# Nanobody mutations against a Streptomycetaceae NUDIX hydrolase

A tyrosine on one strand of the target, a NUDIX hydrolase from Streptomycetaceae, sat where all three CDR loops of the starting nanobody converged. Every structure and outcome here was computed, and none was confirmed by experiment.

Target sequence: MSENEHEAKMARPRMAAGALFFDEADRVLLVEPSYKEYRDIPGGYVEEGESPREACVREVQEELGIAPHIGRLLVVDWAPNPGEGDKVLYLFDGGRLSADERRQIALQADELRGYDFYDADQVPDLTIPRLVRRITAGIQARTNGLTAYLEHGATPGTEA

Starting nanobody: EVQLLESGGGLVQPGGSLRLSCAASGFISRHAIESWVRQAPGKGPEWVSGIFLRSGDTYYADSVKGRFTISRDNSKNTLYLQMNSLRAEDTAVYYCAKIVGWDVGPDGGYYRGQGTLVTVSS

Co-folded model of the target and the binder:
Amino acid sequence: MSENEHEAKMARPRMAAGALFFDEADRVLLVEPSYKEYRDIPGGYVEEGESPREACVREVQEELGIAPHIGRLLVVDWAPNPGEGDKVLYLFDGGRLSADERRQIALQADELRGYDFYDADQVPDLTIPRLVRRITAGIQARTNGLTAYLEHGATPGTEA
Amino acid sequence: EVQLLESGGGLVQPGGSLRLSCAASGFISRHAIESWVRQAPGKGPEWVSGIFLRSGDTYYADSVKGRFTISRDNSKNTLYLQMNSLRAEDTAVYYCAKIVGWDVGPDGGYYRGQGTLVTVSS
């Protein structure tokens, strides 16, 4: 087997990272991208020279204009798609934003139309099923102190 | 509204070259990736190449690396794929795609044109 054939077998996923944020009532932050029909969480792609946590910090600052503490990993999600190939998503615990931090939110205006905080039971009506699964798993991971491994937002290997 | 229109496909001999174009309209996000995806007859979609619009960084599937070059003309909002050293296994319908946002899948954030056919045959 040639050198190129061995190299062609290695996975080379893109990475992206985002965070869950909450208000004092533990409602979760969703943003309204100007380019989507559904709400999302803040985040973006990991660039060369960054860890997933560093990318999350940078993206939150760019999108929300704030620099909150970004805590532990809640979710790792293997989520490839035909448009970009292999992909791994990282979801961090952004915690509760203080009243001061919430007042300081300054959206990146040409990419985000708005934001609000929602009860967890509202989330299925506001976004796509894959993201509902990921957010729900992230909230559960935050509560139980664990990190969830997902594929396309779902727990793999859950058979009798 | 995101609209994508591919062109430049055709019949070419093995070892030949083609250049595909994709005219794009609609919103441009700095988080967007533009890519080429191909689908051979009876096969599932295969990602070929992508470019991250914010940085200009390009990346390729191993099967095309060194033979294909993705590029973009920002003034024309047009994506290109230069295909050199073509082989029979490159025969496929080639789609340009736009990936908007960091959470993309079949239920959102992924846009694709109608495609252009490339046939590599003697």
């Amino acid at each position: 087997m040639s050198e190129n054939e061995h190299e062609a077998k290695m996975a080379r996923p893109r990475m992206a990272a985002g965070a869950l944020f909450f208000d004092e009532a533990d409602r979760v932050l969703l943003v309204e991208p100007s380019y989507k029909e559904y709400r999302d969480i803040p985040g973006g792609y990991v660039e060369e020279g960054e860890s997933p946590r560093e990318a999350c910090v940078r993206e939150v600052q760019e999108e929300l204009g704030i620099a909150p503490h970004i805590g532990r990993l809640l979710v790792v999600d293997w989520a490839p798609n035909p448009g970009e190939g292999d992909k791994v998503l990282y979801l961090f615990d952004g915690g509760r934003l203080s009243a001061d931090e919430r007042r300081q939110i300054a959206l990146q205006a040409d990419e985000l139309r708005g934001y609000d905080f929602y009860d967890a039971d509202q989330v299925p009506d506001l976004t796509i099923p894959r993201l509902v699964r990921r957010i729900t798993a992230g909230i559960q991971a935050r509560t139980n102190g664990l990190t969830a491994y997902l594929e396309h937002g779902a727990t793999p290997g859950t058979e009798a | 509204e995101v609209q994508l229109l591919e062109s430049g496909g055709g019949l070419v001999q093995p070892g030949g070259s083609l250049r595909l174009s994709c005219a794009a309209s609609g919103f441009i996000s700095r988080h967007a990736i533009e890519s080429w995806v191909r689908q051979a007859p009876g096969k599932g979609p295969e990602w070929v190449s992508g470019i991250f619009l914010r940085s200009g960084d390009t990346y390729y599937a191993d099967s095309v690396k060194g033979r294909f070059t993705i590029s973009r003309d920002n003034s024309k909002n047009t994506l290109y794929l230069q295909m050199n050293s073509l082989r029979a296994e490159d025969t496929a319908v080639y789609y340009c795609a736009k990936i908007v946002g960091w959470d993309v899948g079949p239920d959102g954030g992924y846009y694709r044109g109608q495609g252009t056919l490339v046939t590599v045959s003697s």

That tyrosine was target Y45, numbering sequentially along each chain. All mutations were in the binder, and each variant was built on the running best and compared with it.

1. The first round paired R30H and S35N in CDR1. R30 had formed salt bridges with target E62 and E111, while S35 hydrogen-bonded to the backbone of target G83. With both mutations, the modelled complex seemed more loosely bound, and the start remained the running best. H30 hydrogen-bonded to target Q108 but lost the salt bridges, and N35 only grazed target R14 and G83. Either loss could have been responsible.

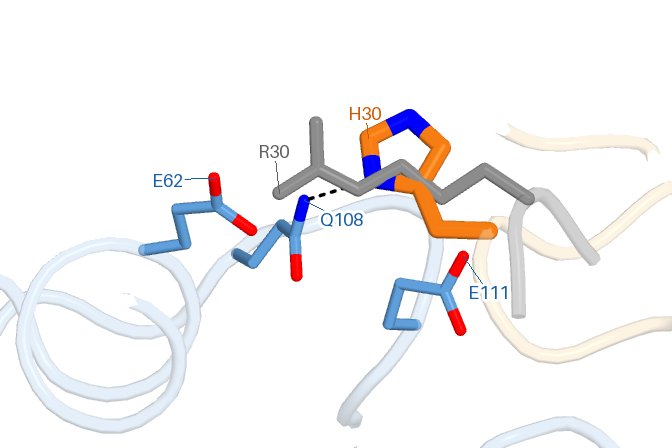
R30H beside target E62, Q108 and E111, with the old side chain gray, the new one orange and target residues blue. In every panel, a dashed line is a polar contact in that particular model; a bond that most other predictions lack is treated as absent in the text.

2. G101I replaced a CDR3 glycine whose backbone had hydrogen-bonded to target Y45. Predicted binding deteriorated versus the running best. The isoleucine lay against target Y35, K36 and Y38, but the bond to Y45 was gone, suggesting that a branched side chain disturbed a backbone arrangement that glycine allowed.

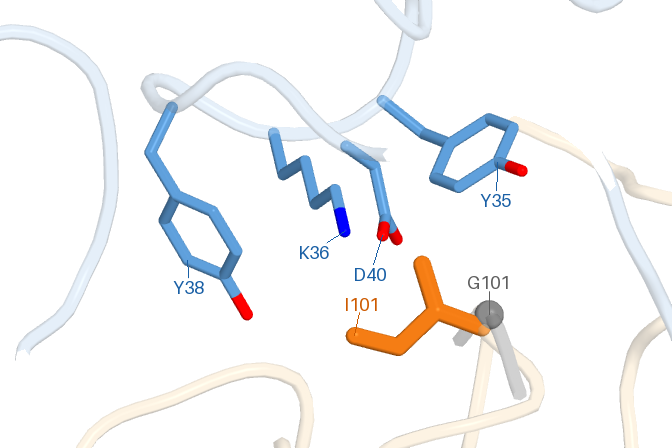
G101I with target Y35, K36, Y38 and D40.

3. F52Q changed a CDR2 ring that had rested on target Y45 and E47. Judged against the running best, the variant's predicted hold was neither firmer nor looser, and it was not kept. Glutamine merely brushed Y45, so the aromatic packing probably contributed little.

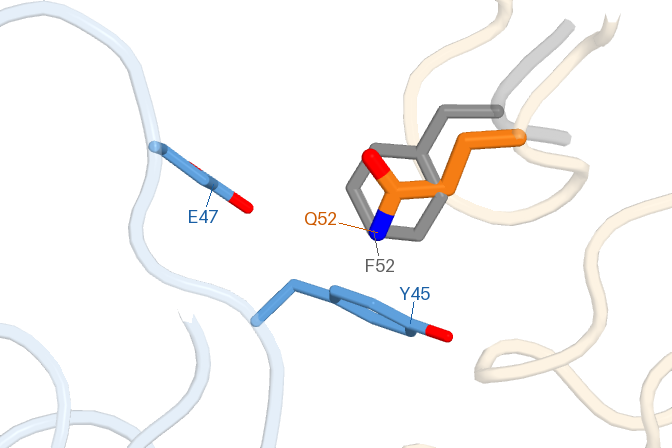
F52Q beside target Y45 and E47.

4. Y59E put an acid in CDR2, where tyrosine had leaned on target R14. Computed binding resembled that of the running best, which stayed in place. The new glutamate formed a salt bridge with R14, apparently an even trade for the packing.

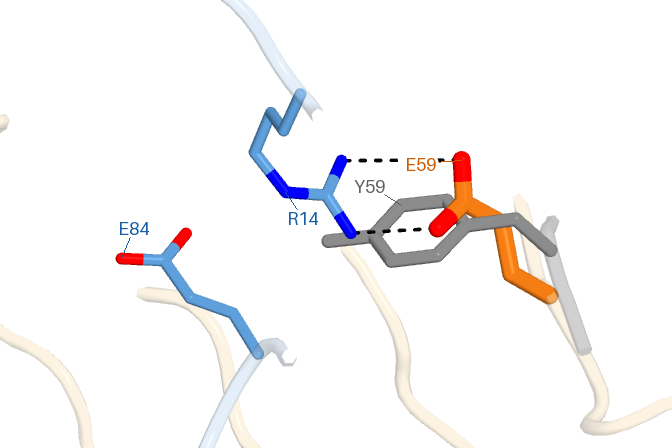
Y59E near target R14 and E84.

5. W102H altered the CDR3 tryptophan that filled a pocket lined by target A16 to G18, I41 to Y45, and L89, and hydrogen-bonded to the I41 backbone. When it was tried, modelled binding dropped steeply. The variant could not be placed reliably on the target, leaving its contacts unknown. Histidine was probably too small and polar to fill the pocket.

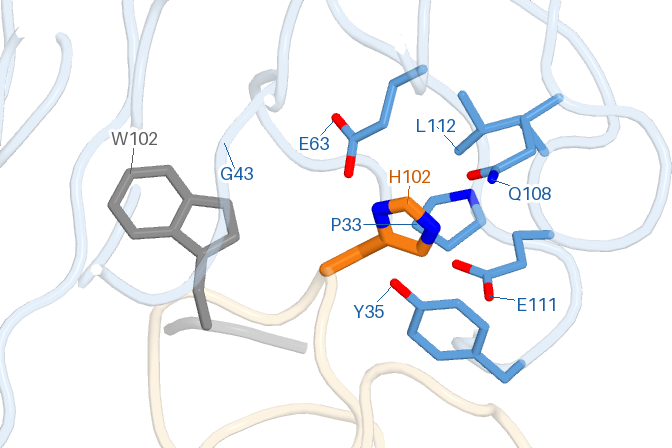
W102H laid onto the earlier design's pose, with target residues including Y35, G43, E63 and E111.

6. D107N neutralized a CDR3 aspartate that had touched target I128 and formed a salt bridge with target R130. Introducing it lowered predicted binding. Asparagine made only glancing contact with target Y38 and I128. Since the two side chains are nearly the same size, the lost charge was the likeliest cause.

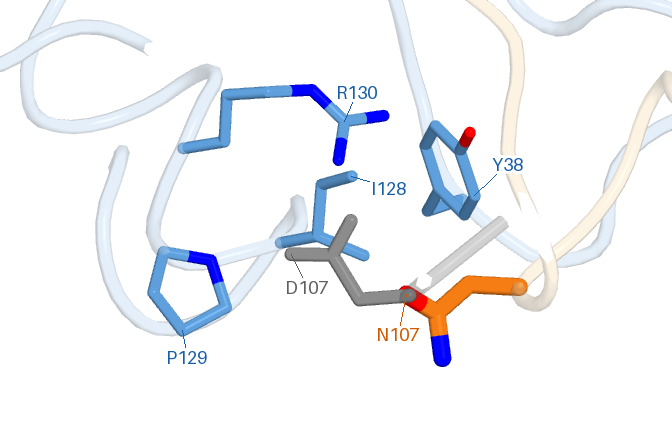
D107N among target Y38, I128, P129 and R130.

7. S35G removed the hydroxyl that bonded to the backbone of target G83. With this mutation, the modelled complex seemed less tightly bound. Glycine made no lasting contact, and binder framework residues P45 and W47 lost packing along the target's P82 to G85 loop. Serine may have helped seat that loop, through a bond that asparagine had also failed to make.

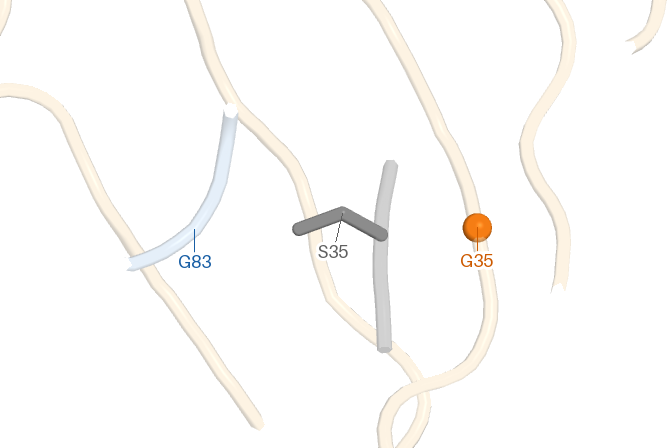
S35G next to target G83.

8. S29T added a methyl group to a CDR1 serine that lay against target Y35 and hydrogen-bonded to target E111. Predicted binding held steady, and the start was still the running best. Threonine preserved both interactions, presumably because it retained the hydroxyl.

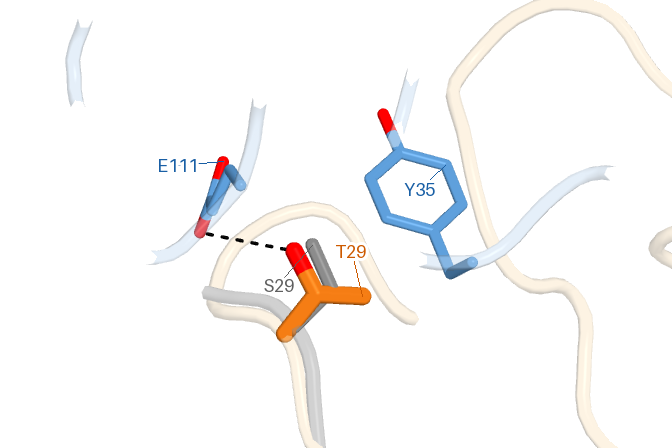
S29T with target Y35 and E111.

9. G108D and G109D came together in CDR3. G108 had skimmed target Y38 and R130, and the G109 backbone had hydrogen-bonded to Y38. The variant's predicted hold was firmer, and it became the running best. D108 formed a salt bridge with R130 and a hydrogen bond with Y38, whereas D109 had no consistent partner at this stage. An extra acid near R130 plausibly helped, though neither mutation was introduced alone.

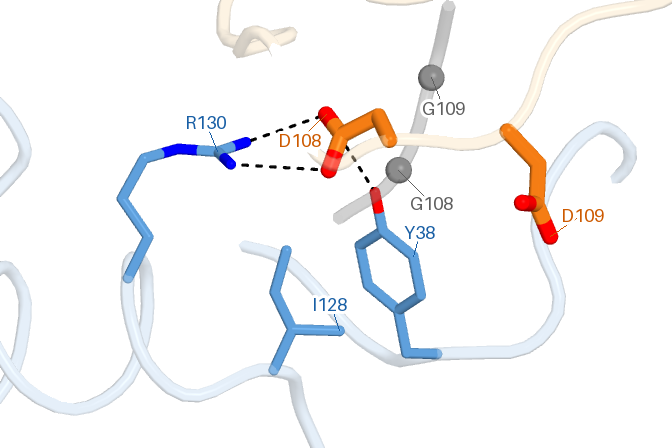
G108D and G109D with target Y38, I128 and R130.

10. This round combined H31N and Y111L. H31 in CDR1 had hydrogen-bonded to target E63 and the target's G43 backbone, while Y111 in CDR3 scarcely reached target Y35. Computed binding resembled that of the running best, and the pair was set aside. N31 made only faint contacts and L111 no steady ones. New packing elsewhere, including binder I33 on target Y45, may have compensated.

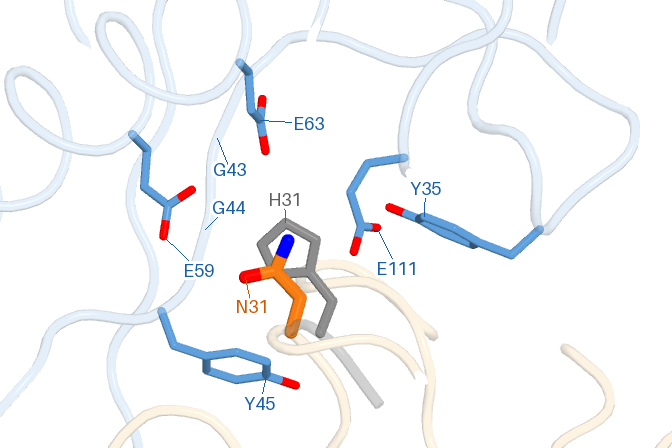
H31N amid target residues including G43, Y45, E59, E63 and E111.

11. D108F exchanged the aspartate engaging target Y38 and R130 for an aromatic ring. On this change, modelled binding fell, so D108 stayed. Phenylalanine lost both polar bonds and only grazed Y38, supporting the idea that this position benefited from charge more than bulk.

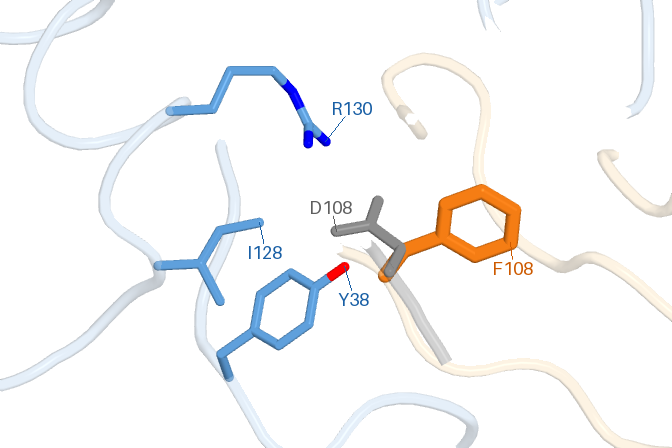
D108F beside target Y38, I128 and R130.

12. R54H replaced a CDR2 arginine that, in the running best, formed a salt bridge with target E62. Introducing it left predicted binding intact, and it was not carried forward. Histidine settled against target Y45, perhaps offsetting the lost ion pair.

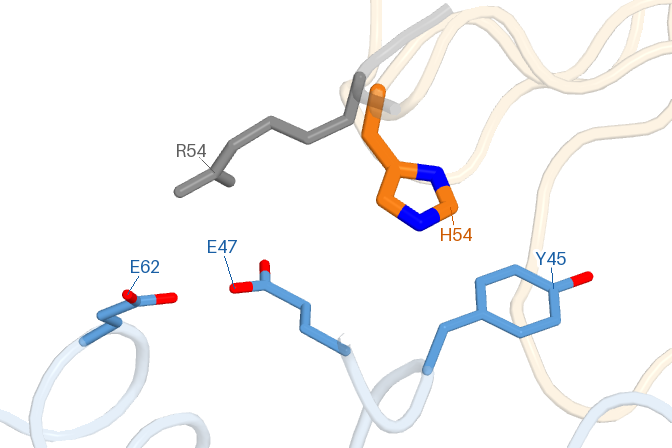
R54H with target Y45, E47 and E62.

13. V104S changed a CDR3 valine whose backbone hydrogen-bonded to target N81 and K87. With serine there, the modelled complex seemed more tightly bound, and this became the running best. S104 kept the backbone bond to K87 and added side-chain hydrogen bonds to target N81, E84 and K87. A small hydroxyl probably suited these polar neighbours better than valine's methyl groups.

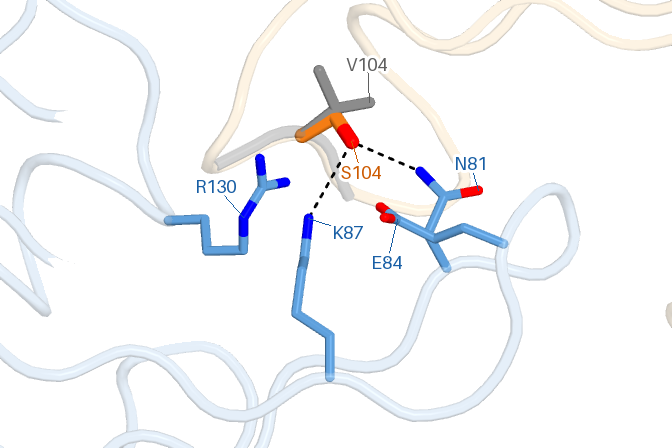
V104S among target N81, E84, K87 and R130.

14. R30K swapped one positive side chain for another. By now R30 formed salt bridges with target E59, E62 and E63 and contacted target Q108 and E111, but also sat near the like charge of target R58. Predicted binding improved over the running best, and the mutation was kept. Lysine preserved those salt bridges and was no longer close to R58. It likely satisfied the acidic patch with less repulsion, while supplying a charge that histidine had largely lacked.

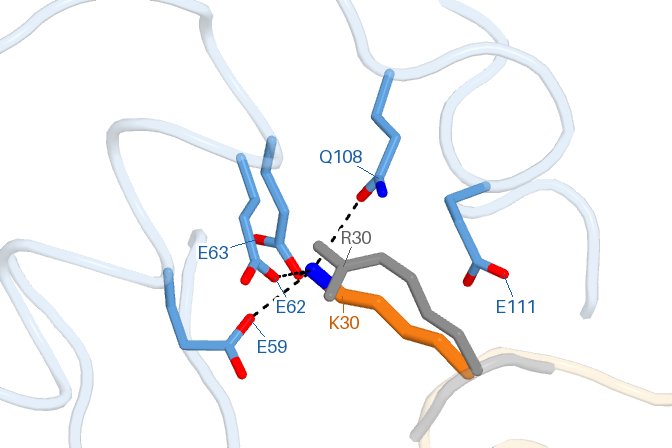
R30K with target E59, E62, E63, Q108 and E111.

15. G105T added a side chain at a CDR3 glycine that had lightly touched target N81 and R130. Judged against the running best, its predicted hold was looser, and glycine was retained. Threonine packed against both residues and hydrogen-bonded to R130, so the local contacts did not explain the result. A wider shift may have mattered, since binder S35 lost its bond to target G83.

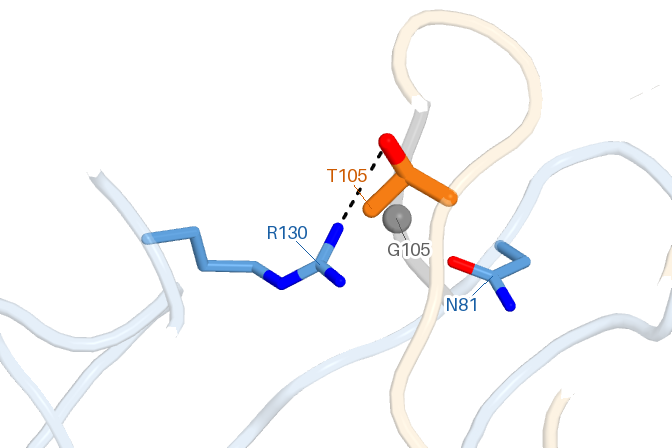
G105T beside target N81 and R130.

The best design overall came from round 14 and carried R30K, V104S, G108D and G109D. Its predicted binding ranked far above that of the start, and its interface was modelled with confidence.

Final nanobody: EVQLLESGGGLVQPGGSLRLSCAASGFISKHAIESWVRQAPGKGPEWVSGIFLRSGDTYYADSVKGRFTISRDNSKNTLYLQMNSLRAEDTAVYYCAKIVGWDSGPDDDYYRGQGTLVTVSS

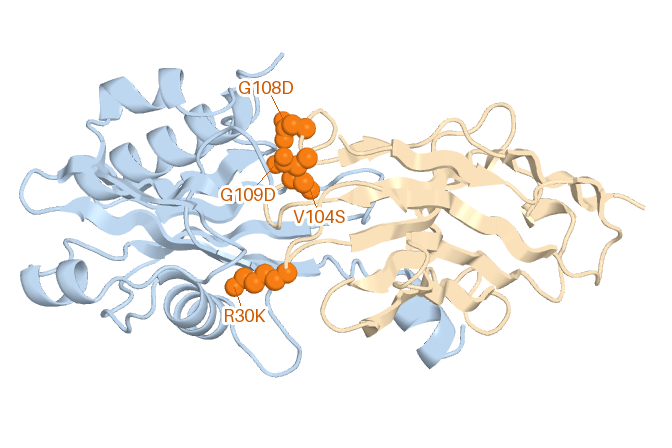
The whole final complex, with the target pale blue, the binder pale orange and side chains that differ from the start as orange spheres.

Against this target, the predictions favored above all a tryptophan at binder position 102, filling the pocket beside target Y45. They preferred a positive side chain at binder 30, with lysine the best tried, facing target E59, E62 and E63, and acids at binder 107 and 108, near target R130. Serines at binder 35 and 104 suited the target's N81 to K87 stretch, where their hydroxyls found hydrogen-bond partners. Binder positions 29, 31, 52, 54, 59 and 111 tolerated the substitutions tried, without gain. On the binder, the predictions argued against shrinking W102, removing the S35 hydroxyl, neutralizing D107 or D108, and putting branched side chains in place of G101 or G105.